# Mutating a minibinder against TusB

The target is the bacterial sulfurtransferase complex subunit TusB.

Target sequence: MLVLIKSSPDTDEGRRGLKMARDLSADIVFLQDGVYFALSEMIDGFCGTAYATEEDLALRGLRDRVNGVKVVGWEELVDMMADEEKVIGAI

Starting binder: MLSRIFKKELAELLQYILNNADSEDPEEFISEIEKIVNEIYEKTSSSASKKEFEFFSKKLFEAAIGFLQ

A model of the two together, with the target as the first chain:
């Protein structure tokens, strides 16, 4: 199960998305402003695998500052979504 | 296998969904996604795994609806 989070850690949407992924024991993909989660301790203790897109990290100058996430490209993300039984867009 | 033939087109569609998920017109947003899906589907009618494309497109629609809420 894969949860997509496109909203930053300082939004209700982003925080609800992370809580949802924890409650469902899902893996997470951080997209757009969601990649800022990779700089925060908010994912400390997360049991699933966390990913962030390279493009979104690079656009924000974060590529060399990430911690605890795997960096993926857009085509790799499509492969991940194709392999998952369920993909959830976090509100 | 979905990935090789349509991966670029599906990646572009995913990026479109993400860039437009805060649309002020949800019906137009969903309609544009359907239009793009149909265009990709038309390209696959001659060579591709349409069943895998249909399953992937359902995941994209579900994700898009989730982002609109």
């Amino acid at each position: 199960m894969l949860v997509l989070i496109k909203s930053s850690p300082d939004t209700d949407e982003g925080r609800r998305g992370l809580k949802m992924a924890r409650d469902l024991s899902a893996d997470i993909v951080f997209l757009q402003d969601g990649v800022y989660f990779a700089l925060s301790e908010m994912i400390d203790g997360f049991c699933g695998t966390a990913y962030a897109t390279e493009e979104d990290l690079a656009l924000r100058g974060l590529r060399d500052r990430v911690n605890g996430v795997k960096v993926v490209g857009w085509e790799e993300l499509v492969d991940m979504m194709a392999d998952e039984e369920k993909v959830i867009g976090a509100i | 296998m979905l990935s090789r033939i349509f991966k670029k087109e599906l990646a572009e569609l995913l990026q479109y969904i993400l860039n437009n998920a805060d649309s002020e017109d949800p019906e137009e947003f969903i309609s544009e996604i359907e239009k793009i899906v149909n265009e990709i589907y038309e390209k696959t009618s001659s060579s591709a795994s349409k069943k895998e494309f249909e399953f992937f497109s359902k995941k994209l629609f579900e994700a898009a609806i989730g982002f609109l809420q």

All structures and binding outcomes here are computed predictions, not experimental measurements.

## 1. Lys8→Arg

Lys8, in the binder's first helix, only grazed the target's Glu75. The variant was predicted to perform on par with its parent, the starting design, and was not kept. Arginine preserved the charge and made equally little contact.

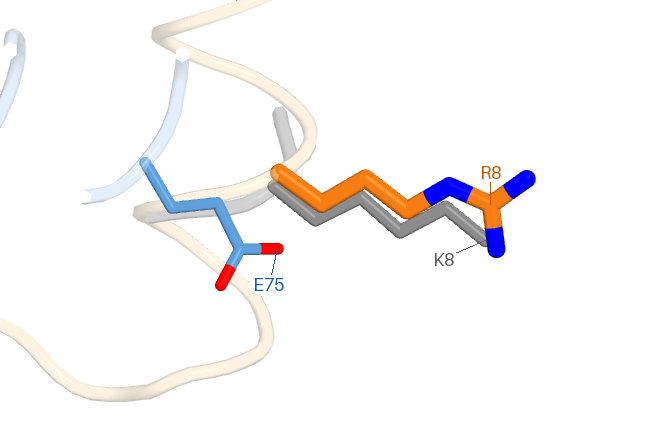
Lys8→Arg beside the target's Glu75, with the old side chain gray, the new one orange and target residues blue. In every panel, a dashed line is a polar contact in that particular model; only those that persist from model to model count as bonds in the text.

## 2. Leu18→Val

Leu18, in helix 1, packed against the target's Leu31 and Trp74, with a backbone hydrogen bond to Gln32. The predicted verdict was favorable, and this design became the parent.

Valine kept those contacts and also packed against Gln32, while binder Gln15 gained a hydrogen bond to the target's Glu55. The shorter side chain may have let the helix sit closer.

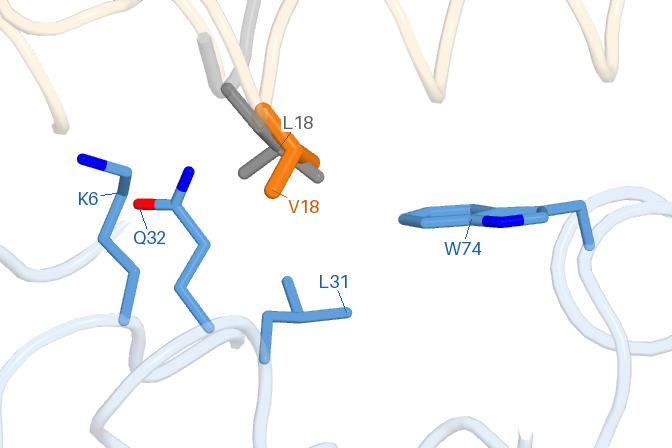
Leu18→Val with the target's Lys6, Leu31, Gln32 and Trp74.

## 3. Glu12→Lys

Glu12, in helix 1, had no lasting target contact. The variant was predicted to bind worse than the parent and was dropped.

Lysine made no contact either. Binder Leu60 reached the target's Met81, but binder Lys59 lost its hydrogen bond to Ala82 and its packing on Val87. Why the charge reversal did this was unclear.

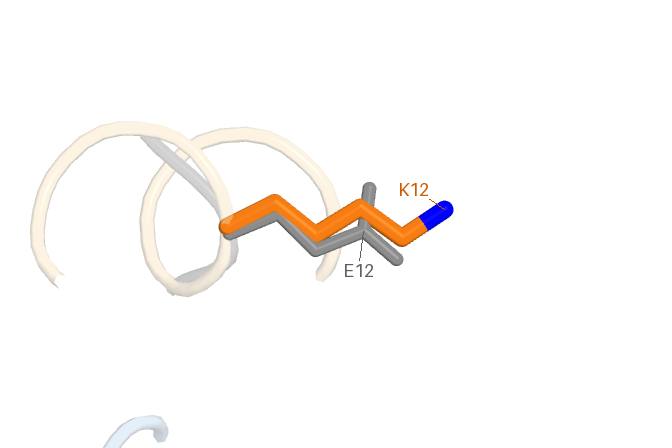
Glu12→Lys, with no target residue close enough to draw.

## 4. Ala63→Val

Ala63, in helix 3, brushed the target's strand residues Leu4, Val87 and Gly89. Modelled binding was indistinguishable from the parent's, so the parent stayed.

Valine packed against Leu4 and Val87, and binder Leu60 reached Met81. However, binder Phe56 lost Val78, and binder Lys59 lost its Ala82 hydrogen bond and Val87 contact. Gains and losses probably cancelled.

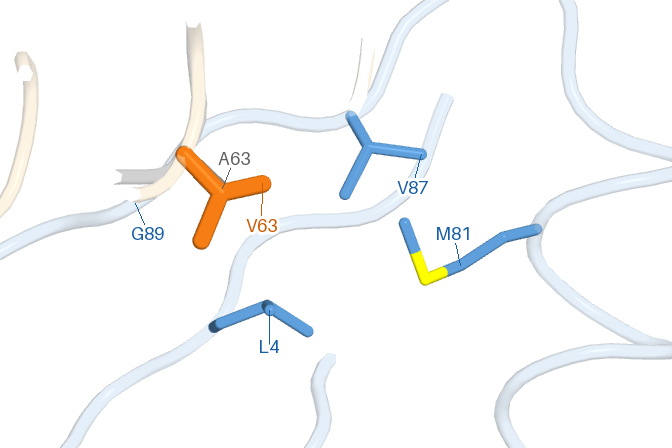
Ala63→Val with the target's Leu4, Met81, Val87 and Gly89.

## 5. Ala11→Ser + Ala21→Pro

Ala11, in helix 1, lay against the target's Trp74 and Glu75, and loop residue Ala21 against its Lys6. This binder was expected to bind as strongly as the parent and was not kept.

Serine, still small, retained both contacts. Proline lost Lys6, and binder Gln15 lost its bond to Glu55, suggesting that neither interaction was essential.

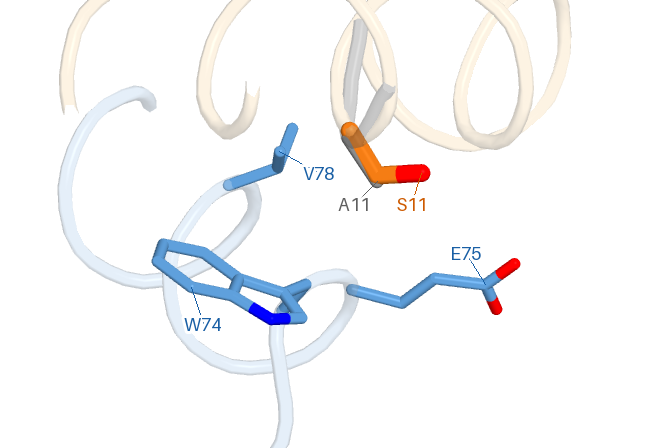
Ala11→Ser with the target's Trp74, Glu75 and Val78.

## 6. Phe56→Leu + Phe67→Leu

In helix 3, Phe56 covered the target's Val78, Met81 and Ala82, and Phe67 its Leu4, Lys6, Gly89 and Ala90. The mutations made the binder less sticky in the prediction and were dropped.

Leu56 held only Ala82, Leu67 lost Ala90, and binder Val18 lost its hydrogen bond to Gln32, despite gains elsewhere. The leucines probably covered too little surface, though neither could be blamed individually.

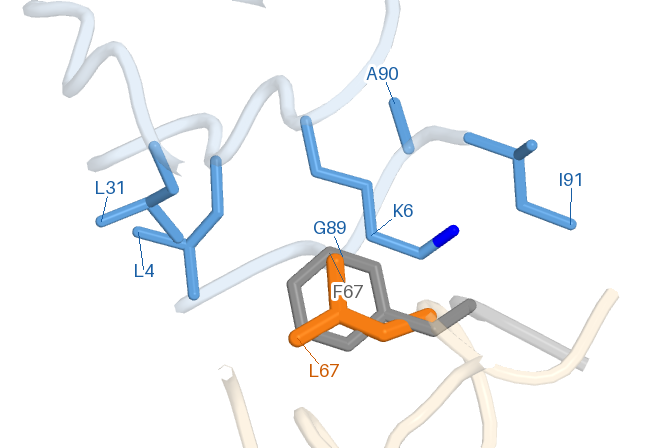
Phe67→Leu with the target's Leu4, Lys6, Leu31, Gly89, Ala90 and Ile91.

## 7. Phe56→Met + Ala63→Val

Phe56 rested on the target's Val78, Met81 and Ala82, while Ala63 skimmed its Leu4, Val87 and Gly89. The variant was predicted to outperform the parent and replaced it.

Met56 touched only Ala82, and Val63 packed against Leu4 and Val87. Binder Phe55 and Leu60 gained Ala82 and Met81 respectively, although the hydrogen bonds to Gln32 from binder Val18 and to Ala82 from binder Lys59 disappeared. Val63 alone had been neutral, so flexible methionine may have helped the helix settle around it.

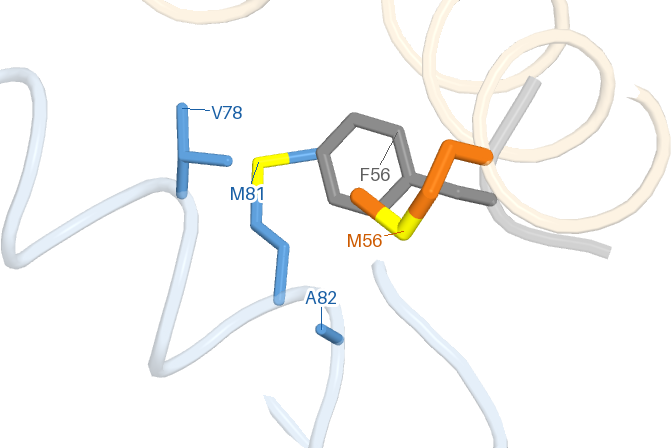
Phe56→Met with the target's Val78, Met81 and Ala82.

## 8. Lys8→Asn + Leu14→Val

Lys8 grazed the target's Glu75, while Leu14, in helix 1, nestled against its Trp74, Leu77 and Met81. The computed verdict was unfavorable, and the parent stayed.

Asn8 remained peripheral. Val14 no longer reached Leu77, and binder Lys7 lost packing on Val78 and Asp79. Shortening a side chain in this hydrophobic patch was the likelier cause, though it was not tested alone.

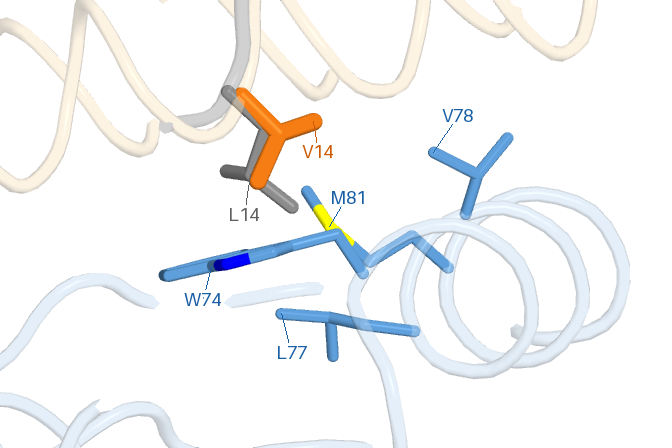
Leu14→Val with the target's Trp74, Leu77, Val78 and Met81.

## 9. Glu32→Asn

The binder's Glu32, in helix 2, made no stable target contact. The variant was predicted to bind as well as the parent and was not kept. Asparagine also stayed clear of the target, so this charge seemed dispensable.

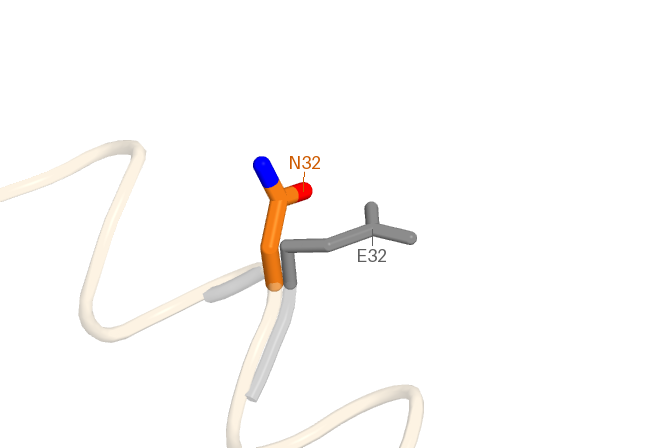
Binder Glu32→Asn, with no target residue within drawing range.

## 10. Ala11→Asp + Val18→Ala + Phe67→Lys

Ala11 touched the target's Trp74 and Glu75, Val18 its Leu31, Gln32 and Trp74, and Phe67 its Leu4, Lys6, Gly89 and Ala90. Modelled binding was far inferior to the parent's, and the design was dropped.

The binder could not be placed reliably, so no contacts could be read. Plausibly, Asp11 repelled the target's Glu75, Lys67 repelled its Lys6, and Ala18 left a gap.

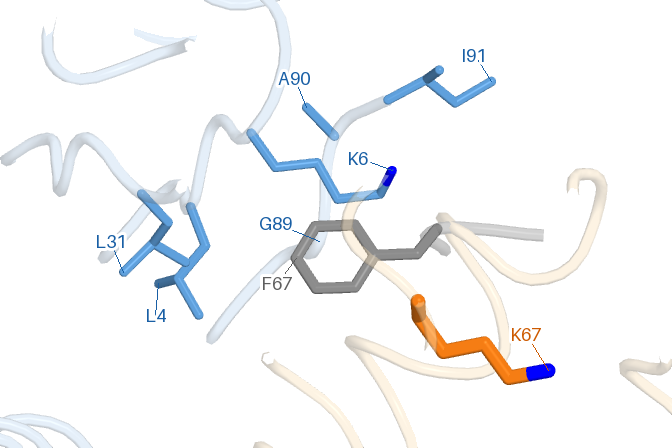
Phe67→Lys, laid onto the parent's pose, with the target's Leu4, Lys6, Leu31, Gly89, Ala90 and Ile91.

## 11. Ala11→Ile + Lys59→Val + Phe67→Met

Ala11 sat against the target's Trp74 and Glu75. Lys59, in helix 3, packed on its Met81 and hydrogen-bonded to the backbone of Met81 and Glu84, while Phe67 covered its Leu4, Lys6, Gly89 and Ala90. This binder was expected to bind more weakly than the parent and was dropped.

Ile11 added Val78, but binder Val18 lost Trp74. Val59 touched Val87 and could not replace lysine's hydrogen bonds, and Met67 missed Ala90. Any of the three could have contributed.

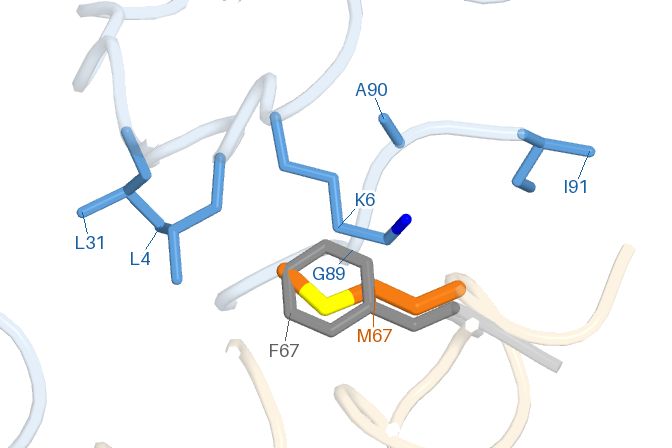
Phe67→Met with the target's Leu4, Lys6, Leu31, Gly89, Ala90 and Ile91.

## 12. Leu10→Lys

Leu10, in helix 1, packed against the target's Val78. The mutation reduced predicted stickiness and was dropped.

Lysine still touched Val78. Binder Met56 and Lys59 gained contacts, while binder Leu2 and Phe55 lost Ala82. A charge probably suited this nonpolar spot poorly.

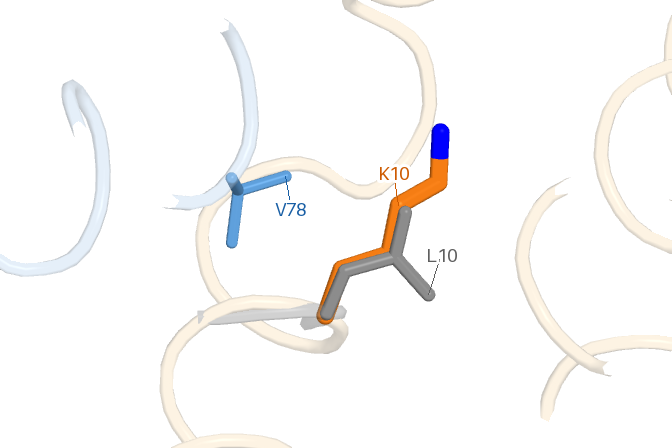
Leu10→Lys with the target's Val78.

## 13. Ser31→Asn

The binder's Ser31, in helix 2, did not engage the target. The variant was predicted to match the parent and was not kept. Asparagine made no contact either, consistent with a harmless polar swap away from the interface.

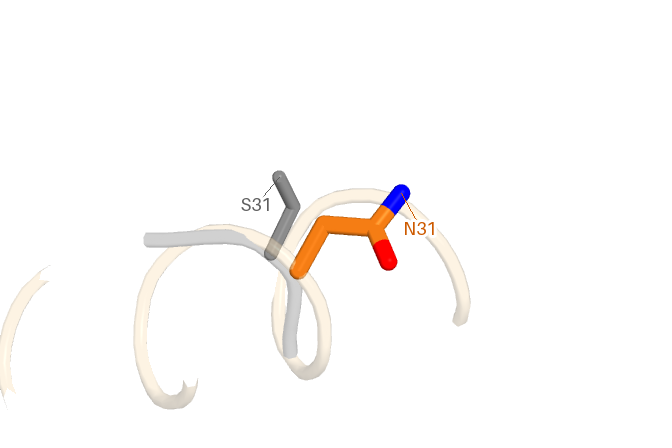
Ser31→Asn, with no target residue near enough to show.

## 14. Asn19→Lys + Phe55→Thr + Leu60→Phe

Asn19, in helix 1, hydrogen-bonded to the target's Gln32. In helix 3, Phe55 touched the target's Ala82 and Leu60 its Met81. The predicted verdict was favorable, making this the new parent.

Lys19 formed a salt bridge with the target's Glu55, Thr55 left the interface, and Phe60 kept Met81. Binder Met56 gained Met81, and binder Lys59 recovered its Ala82 hydrogen bond. The charge pair and fuller packing around Met81 were both plausible reasons, but no mutation was isolated.

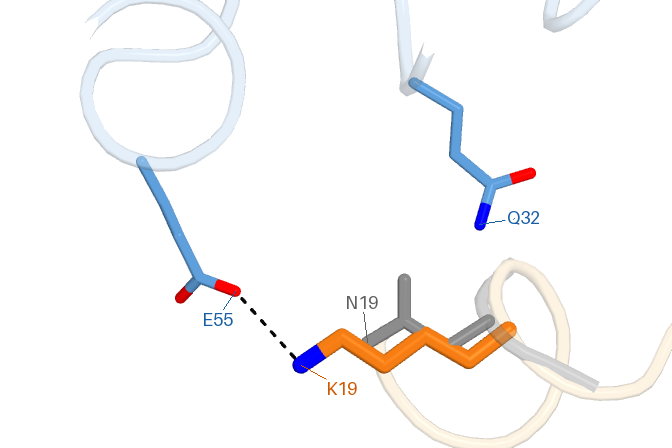
Asn19→Lys with the target's Gln32 and Glu55.

## 15. Val63→Ala + Gln69→Glu

Val63 packed against the target's Leu4 and Val87, while the terminal Gln69 had no lasting contact in this parent. The variant was predicted to bind far worse and was dropped.

Ala63 only skimmed Leu4, Val87 and Gly89, and Glu69 grazed Ile91. Lost packing may have mattered more now that neighboring binder residues had changed. Since alanine and valine had tied in design 4, though, the added charge could also have been responsible.

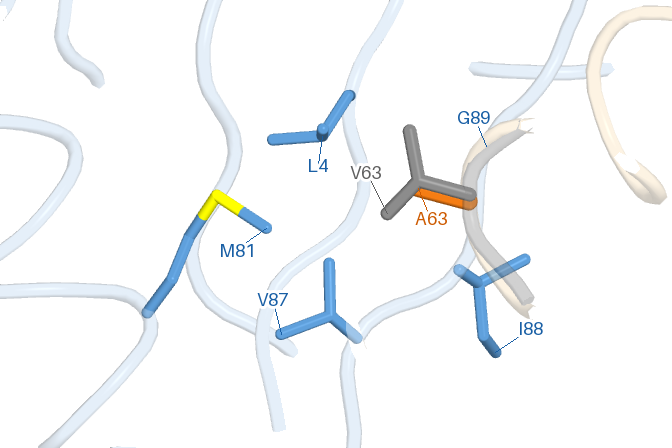
Val63→Ala with the target's Leu4, Met81, Val87, Ile88 and Gly89.

## 16. Glu52→Gln

Glu52, in helix 3, had no persistent target contact. Computed binding was inferior to the parent's, so the parent stayed. Glutamine made no contact either, leaving the result unexplained by the interface.

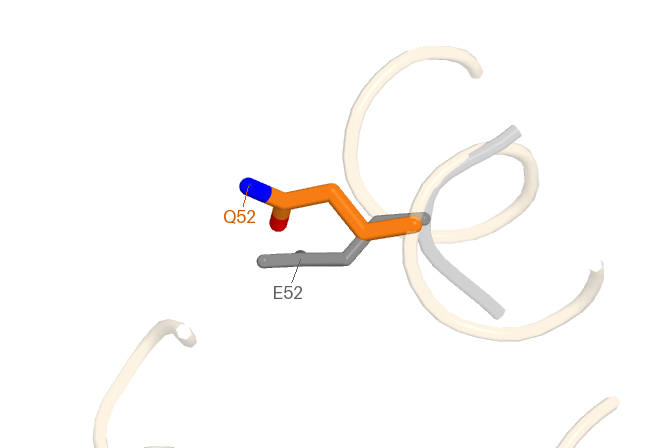
Glu52→Gln, with no target residue close enough to draw.

## 17. Leu2→Phe + Ala21→Val

Leu2 and Ala21, both in loops, touched the target's Ala82 and Lys6 respectively. This binder was expected to bind more weakly than the parent and was dropped.

Phe2 added Val78, Val21 kept Lys6, and binder Asp22 gained a salt bridge to that lysine. These extra contacts did not explain the decline.

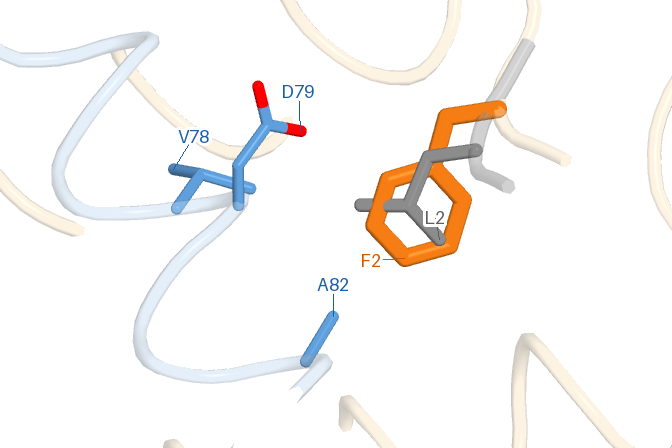
Leu2→Phe with the target's Val78, Asp79 and Ala82.

## What the predictions favor

The best binder was design 14, carrying Leu18→Val + Asn19→Lys + Phe55→Thr + Phe56→Met + Leu60→Phe + Ala63→Val. It was predicted to bind far better than the starting design, with a confidently modelled interface.

Final binder: MLSRIFKKELAELLQYIVKNADSEDPEEFISEIEKIVNEIYEKTSSSASKKEFETMSKKFFEVAIGFLQ

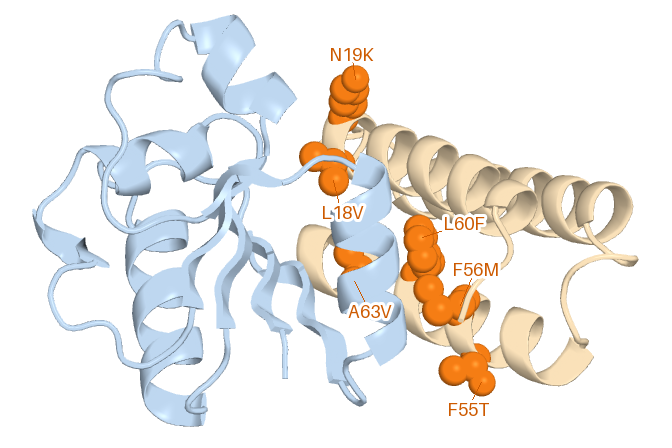
The final complex, with the target pale blue, the binder pale orange and side chains that differ from the start as orange spheres.

The predictions favor well-fitted nonpolar side chains over two target surfaces. Along the target's Trp74, Leu77, Val78, Met81 and Ala82, the binder used leucines at 10 and 14, a small residue at 11, valine at 18, methionine at 56 and phenylalanine at 60. Over the target's strand residues Leu4, Val87, Gly89 and Ala90, it used Val63 and Phe67.

Binder lysines supplied the polar anchors: Lys7 paired with the target's Asp79, Lys19 paired with its Glu55, and Lys59 bonded to its backbone at Met81, Ala82 and Glu84.

The predictions argue against lysine at binder position 10 and against replacing Glu12 with lysine or Glu52 with glutamine, even though neither glutamate contacted the target. Shrinking Leu14 or Val63, replacing Lys59 or Phe67, and putting charge or bulk at 11 also looked risky, although that evidence came from combined mutations.